# Nanobody design against a bacterial VOC family protein

The site on this bacterial VOC family protein posed a mixed chemical problem. A strand and its adjoining loops presented greasy side chains and exposed backbone, with charged residues around the edges. A binder had to cover the nonpolar surface while still offering partners to the polar groups.

Target sequence: MRSFHHMGLPTDERQPGEEYVAETKVYVTDPRAHRYKVEYLRYEPDTPVTGPVRDLPHIAYKVDDFETAMAEGKVLLGPFNPTPGLRVVFVEIDGAVVEFMEFERDSDLPWG

Starting nanobody (VHH): EVQLVESGGGLVQAGGSLRLSCVASGIDIGDDSMAWYRQPPGNERDWVATISEGRALYADSVKGRFTVSRDNAKNTLYLQMNSLEPEDTATYYCWDASEFIWGQGTLVTVSS

The predicted pose of the binder on its target:
């Protein structure tokens, strides 16, 4: 099962409700607050994020077959856990940047 | 200051073995998602292996030959490389996801 989660869109424009992520030097918005699930990303000039992940829009899917999904393209960044219970990977598929997201569903997860 | 320093690279004949080390300073690596990437001469950086929450995942090209591990007491990530092939020739980079930081790399040259 793969379900749409959000589209990430790099921008130079300040956005309402953006929050700063110091590790990647980016201001991000919460796509759940956007009616079309857009995540705006405003990178600082010295961000450590480079290449297609920084420069191009990305489309993100929740998946239950993470390793199979990951193998469909060339890994650009990850896999890694940005927070406990969430594993992500950015891959290039047919020239597009695709993010696959695996959420834990066990009641022992940090949020449950 | 957070730093990752790779070592253990060098010249080795095909079929040989090397162990790479990545020593972290300024951060306790703990259970961070950490990875090895490699950049062959004249090519893009390719993902090799990730260790995350005590689990390891490998690129297909290195499965069964490479092993990623860490020693938290020494604050060090390792890559054991066996059955080396000329196609493994690359600069190998260590990456820590929580700080989004790269090391400076260690060169591995596999001669035929």
């Amino acid at each position: 099962m793969r379900s749409f989660h959000h589209m990430g869109l790099p921008t130079d424009e300040r956005q309402p409700g953006e929050e700063y992520v110091a590790e990647t030097k980016v201001y991000v918005t919460d796509p759940r607050a956007h009616r079309y699930k857009v995540e705006y990303l405003r990178y600082e000039p010295d961000t450590p994020v480079t290449g297609p992940v920084r420069d191009l829009p990305h489309i993100a899917y929740k998946v239950d077959d993470f390793e199979t999904a990951m193998a469909e393209g060339k890994v650009l960044l990850g896999p890694f856990n940005p927070t406990p219970g969430l594993r992500v990977v950015f891959v290039e598929i047919d020239g597009a940047v695709v993010e696959f997201m695996e959420f834990e569903r066990d009641s022992d997860l940090p949020w449950g | 200051e957070v730093q990752l320093v790779e070592s253990g690279g060098g010249l080795v004949q095909a079929g040989g073995s090397l162990r790479l080390s990545c020593v972290a300073s300024g951060i306790d690596i703990g259970d961070d998602s950490m990875a090895w990437y490699r950049q062959p001469p004249g090519n893009e950086r390719d993902w090799v292996a990730t260790i995350s929450e005590g689990r390891a995942l490998y690129a297909d090209s290195v499965k069964g030959r490479f092993t990623v591990s860490r020693d938290n007491a020494k604050n060090t990530l390792y890559l054991q490389m066996n059955s080396l092939e000329p196609e493994d020739t690359a600069t190998y980079y260590c990456w820590d996801a929580s700080e989004f930081i790269w090391g400076q790399g260690t060169l591995v040259t596999v001669s035929s």

All structures and outcomes here came from computation, and none was checked by experiment. Numbering runs sequentially along each chain rather than by an antibody scheme. In each round, a script made swaps in the template, meaning the best nanobody so far.

At the start, binder W47, T50 and L57 lay around target P79, while W95, A97 and F100 in CDR3 covered target L77, F80 and nearby loops. Framework E44 and D46 paired with target K74.

## S98N

S98N was predicted to weaken binding. Both serine and asparagine only grazed target E23 from CDR3, so local contacts did not explain the result. Elsewhere, binder S33 lost its hold on target F80 and N81, although binder R55 gained a salt bridge to target E67.

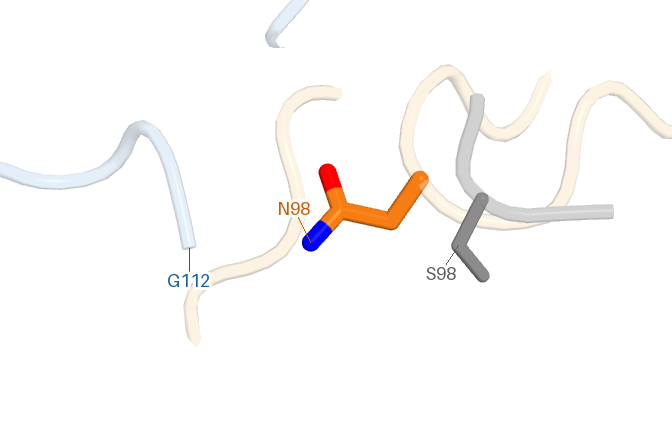
S98N with target G112; in close-ups the old side chain is gray, the new one orange and target residues blue. In every panel, a dashed line is a polar contact in that particular model; the text counts only contacts that most of the models share.

## W95Y+S98K

This pair was predicted to impair binding severely, and no reliable complex emerged. The tryptophan had rested on target L77 and F80. Tyrosine may have brought an unpartnered hydroxyl to that greasy patch, but the added lysine could also have contributed.

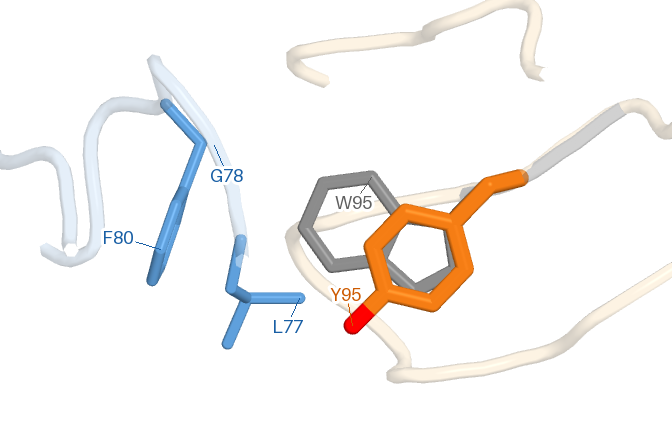
W95Y, laid onto the template's pose, with target L77, G78 and F80.

## S33R+E53I+L57A+F100Y

Predicted binding weakened greatly with these swaps, leaving the pose uncertain. Arginine replaced a small CDR1 residue beside target F80, and alanine shortened the side chain covering target P79. Crowding and lost packing were plausible causes, but no swap could be singled out.

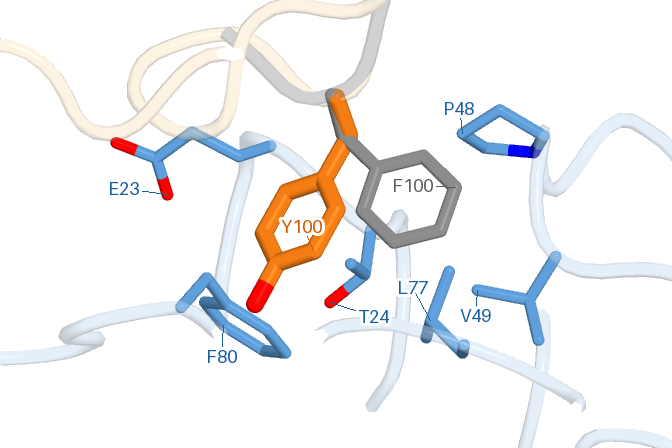
F100Y, laid onto the template's pose, with target E23, T24, P48, V49, L77 and F80.

## S33N+E53Y+L57V+S98G

This set, too, was predicted to impair binding sharply. Binder S33 and E53 had both met target N81, and their bulkier replacements may have fitted poorly there. Without a dependable pose, that remained a guess.

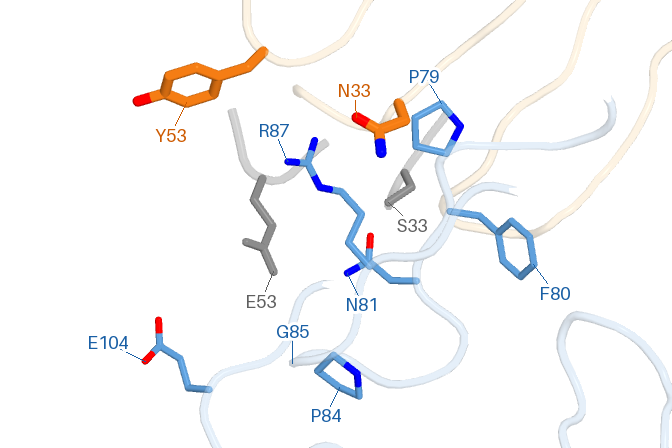
S33N+E53Y with target P79, F80, N81, P84, G85, R87 and E104.

## T50S+E53T+L57M+F100Q

Together, these swaps were predicted to weaken binding greatly, and the nanobody found no convincing placement. Serine removed a methyl group near target P79, while glutamine put a polar amide where phenylalanine had touched target P48, V49 and L77. Either could have cost nonpolar contact.

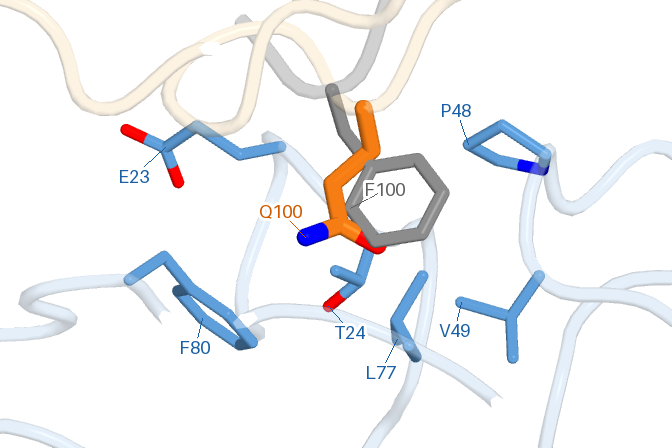
F100Q with target E23, T24, P48, V49, L77 and F80.

## F100L

F100L alone was predicted to impair binding severely. Leucine kept contact with target T24 and P48 but no longer reached E23, V49 or L77. In this template, greasiness alone apparently could not replace the ring's span between loops and strand.

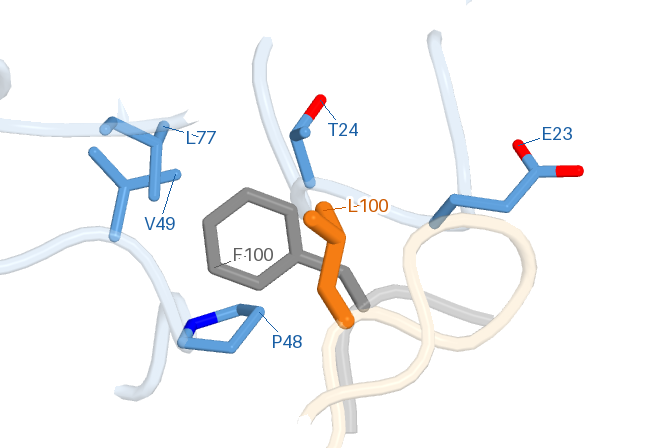
F100L with target E23, T24, P48, V49 and L77.

## E99L

Weaker binding was predicted for E99L. Leucine, like glutamate, hardly met target E23, so it gained no packing surface. Binder S33 lost its contacts with target F80 and N81, and binder E44 its salt bridge to target K74, for no evident local reason.

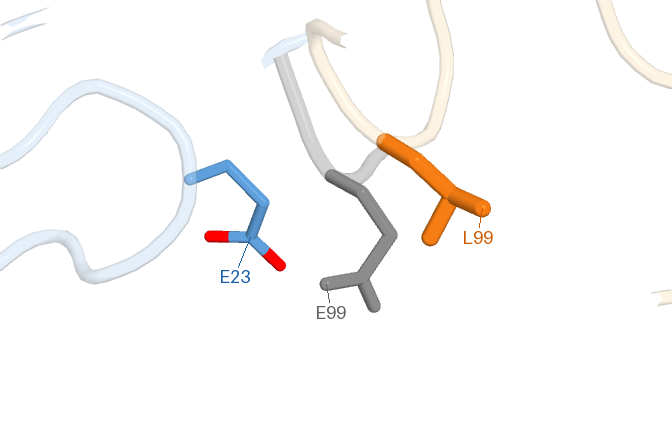
E99L with target E23.

## S33A+L57E

The combination was predicted to impair binding. Alanine still touched target F80 but lost the hydrogen bond to the N81 backbone. Glutamate traded packing on target P79 for M70 and brought a negative charge close to E67. Repulsion was a likely contributor, though the swaps were not separated.

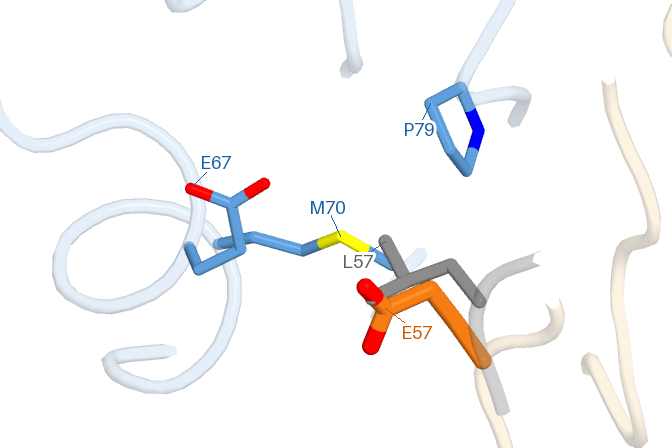
L57E with target E67, M70 and P79.

## S33V+T50S+W95Y+F100L

These swaps were predicted to weaken binding drastically, with no trustworthy pose. All altered residues that had lain against the target stretch from L77 to N81. F100L had been costly alone, so the result said little about the others.

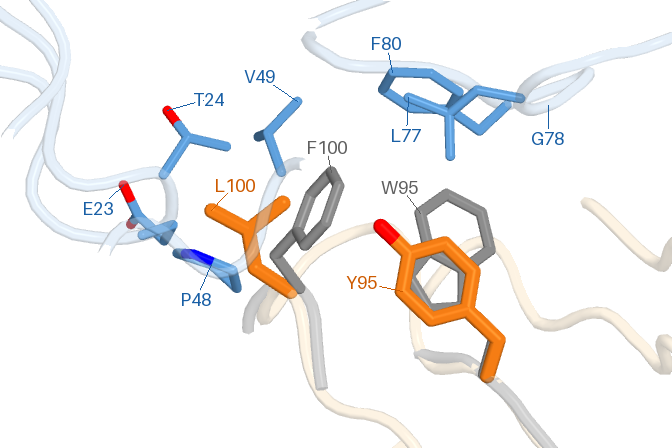
F100L+W95Y, laid onto the template's pose, with target E23, T24, P48, V49, L77, G78 and F80.

## E53D+F100I

A large loss of binding was predicted for this pair, and the complex was poorly defined. Aspartate shortened the side chain beside target N81 while keeping its charge. Isoleucine may, like leucine, have covered the patch around target P48 and L77 badly.

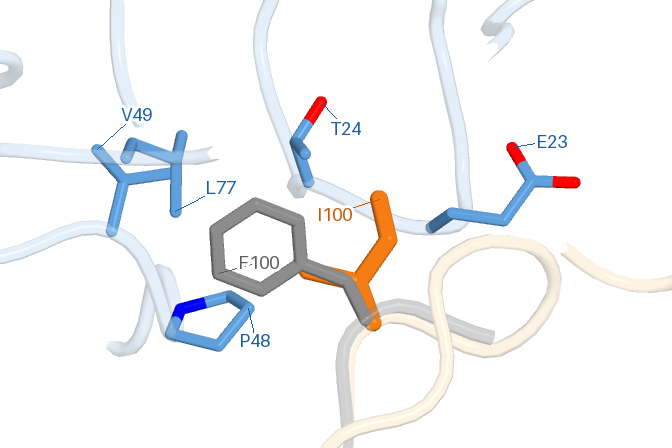
F100I, laid onto the template's pose, with target E23, T24, P48, V49 and L77.

## T50K

On its own, T50K was predicted to impair binding severely. Threonine in CDR2 had both touched target P79 and hydrogen-bonded to its backbone. No reliable pose remained, suggesting that this snug position could not house a long, charged side chain.

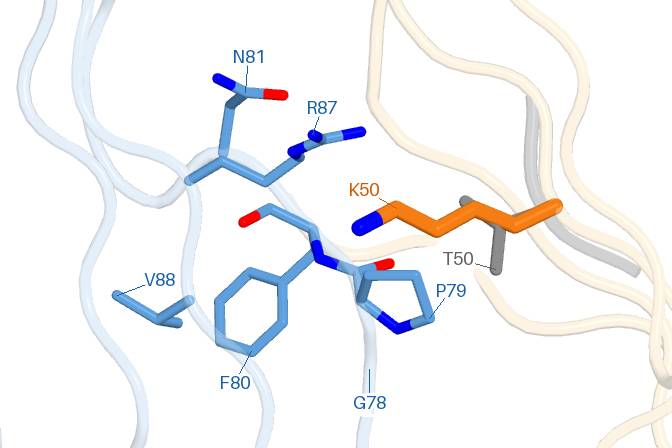
T50K, laid onto the template's pose, with target G78, P79, F80, N81, R87 and V88.

## E53N

E53N was predicted to weaken binding. It removed a like charge near target E104, but asparagine made no lasting target contact, whereas glutamate had leaned on N81. Binder T50 also lost its hydrogen bond to target P79. Those losses seemingly outweighed any electrostatic relief, and the starting design remained the template.

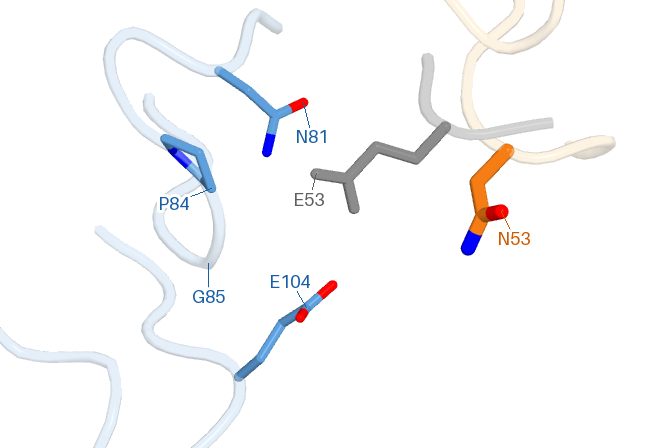
E53N with target N81, P84, G85 and E104.

## S52L+R55K+A97G+E99T

This set was predicted to improve binding and became the template. In CDR2, leucine exchanged serine's hydrogen bond to target N81 for packing against P79 and R87. Lysine formed a salt bridge with target E67, where arginine had made no consistent contact. In CDR3, glycine largely withdrew from target F80, and threonine stayed peripheral.

The hydrogen bonds to the target backbone also shifted, with binder S33 moving from N81 to P79 and binder T50 from P79 to G78. The new CDR2 contacts offered a plausible explanation, but no swap was isolated.

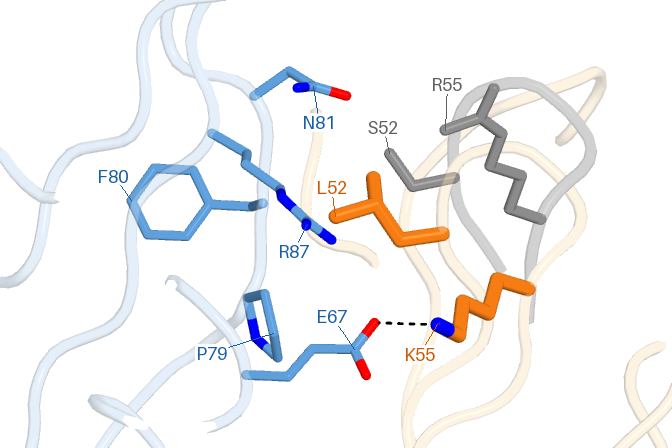
S52L+R55K with target E67, P79, F80, N81 and R87.

## F100Y

Made singly, F100Y was predicted to weaken binding. Tyrosine retained packing on target T24, P48, L77 and F80 but lost V49, and binder T50 lost its hydrogen bond to target G78. The hydroxyl found no bonding partner on the target and may have displaced the ring.

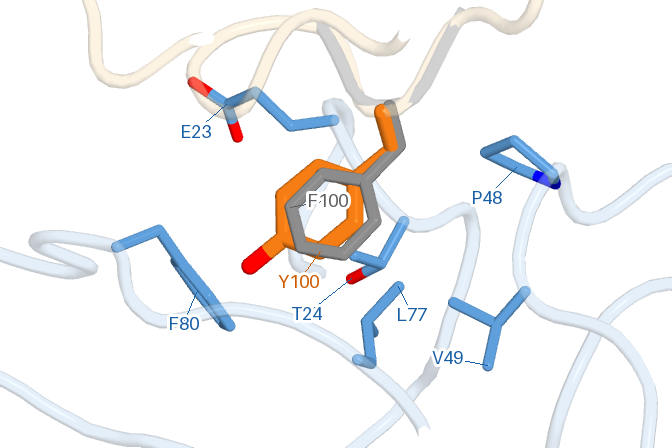
F100Y with target E23, T24, P48, V49, L77 and F80.

## F100V

F100V was predicted to leave binding about unchanged and was not kept. Valine touched target E23, P48 and F80, giving up T24, V49 and L77. Meanwhile binder L52 reached target F66, and binder E53 formed a salt bridge with target R87. These gains may have compensated, so a ring was not essential here, despite leucine's poor showing in the earlier template.

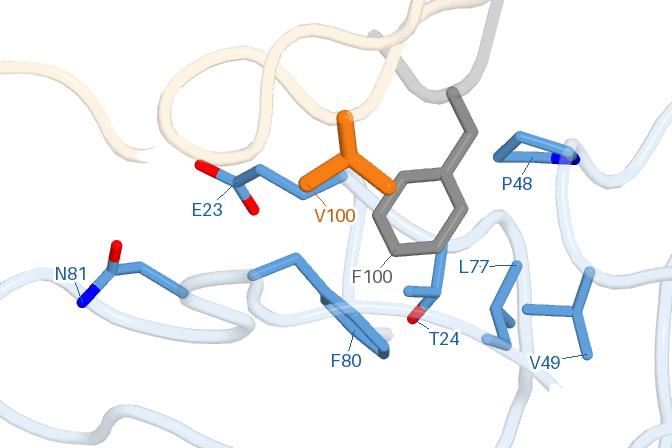
F100V with target E23, T24, P48, V49, L77, F80 and N81.

## L57Y

Stronger binding was predicted for L57Y, which was carried forward. Tyrosine preserved leucine's packing on target M70 and P79, lost that on E67, and added a hydrogen bond to R87. A ring with a polar tip seemed to suit this boundary between greasy and charged surface.

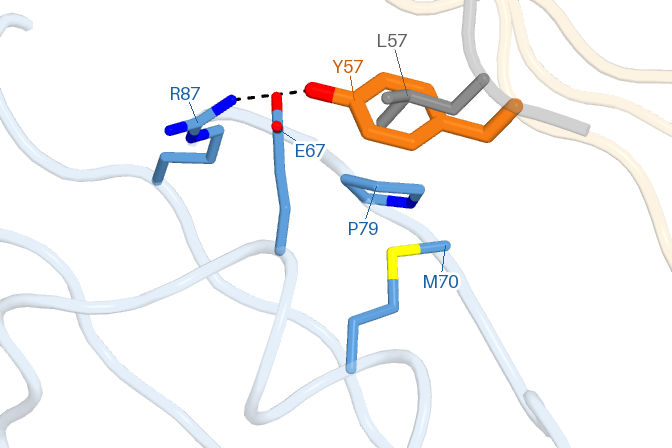
L57Y with target E67, M70, P79 and R87.

## W95F+T99N

The pair was predicted to strengthen binding and was kept. Phenylalanine held on to target L77 but released G78 and F80, while asparagine, like threonine, merely brushed E23. Elsewhere, binder Y57 gained a hydrogen bond to target E67, and binder W102 settled against target P48. The smaller ring may have allowed closer seating, though neither swap was tried alone.

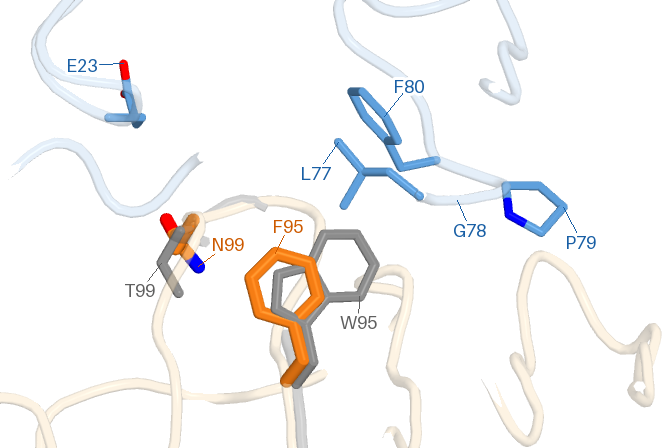
W95F+T99N with target E23, L77, G78, P79 and F80.

## The resulting nanobody

The best design carried S52L+R55K+L57Y+W95F+A97G+E99N relative to the start. It was predicted to bind far more strongly, with a confidently modelled interface.

Final sequence: EVQLVESGGGLVQAGGSLRLSCVASGIDIGDDSMAWYRQPPGNERDWVATILEGKAYYADSVKGRFTVSRDNAKNTLYLQMNSLEPEDTATYYCFDGSNFIWGQGTLVTVSS

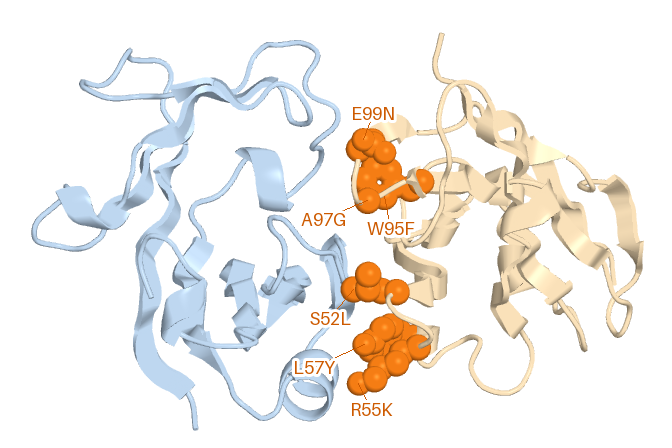
The whole final complex, with the target pale blue, the binder pale orange and side chains that differ from the start as orange spheres.

## What this target wants from a binder

The predictions favored nonpolar cover for the target stretch from L77 to F80, supplied by binder L52, F95 and F100, with F100 also spanning the loops at target T24, P48 and V49. Small polar residues at binder positions 33 and 50 bonded to the target backbone at P79 and G78. Framework Y37 and W47 also bonded to target G78, and W102 covered target P48.

At the edges, the favored design paired binder K55 with target E67 and binder D46 with target K74. Binder position 57 suited a tyrosine, which covered target M70 and P79 while bonding to E67 and R87.

On the binder, the predictions argued against lysine at 50, asparagine at 53, leucine or tyrosine at 100, and probably an acid at 57. Positions 98 and 99 scarcely touched the target, yet S98N and E99L each weakened predicted binding, so even peripheral swaps needed checking.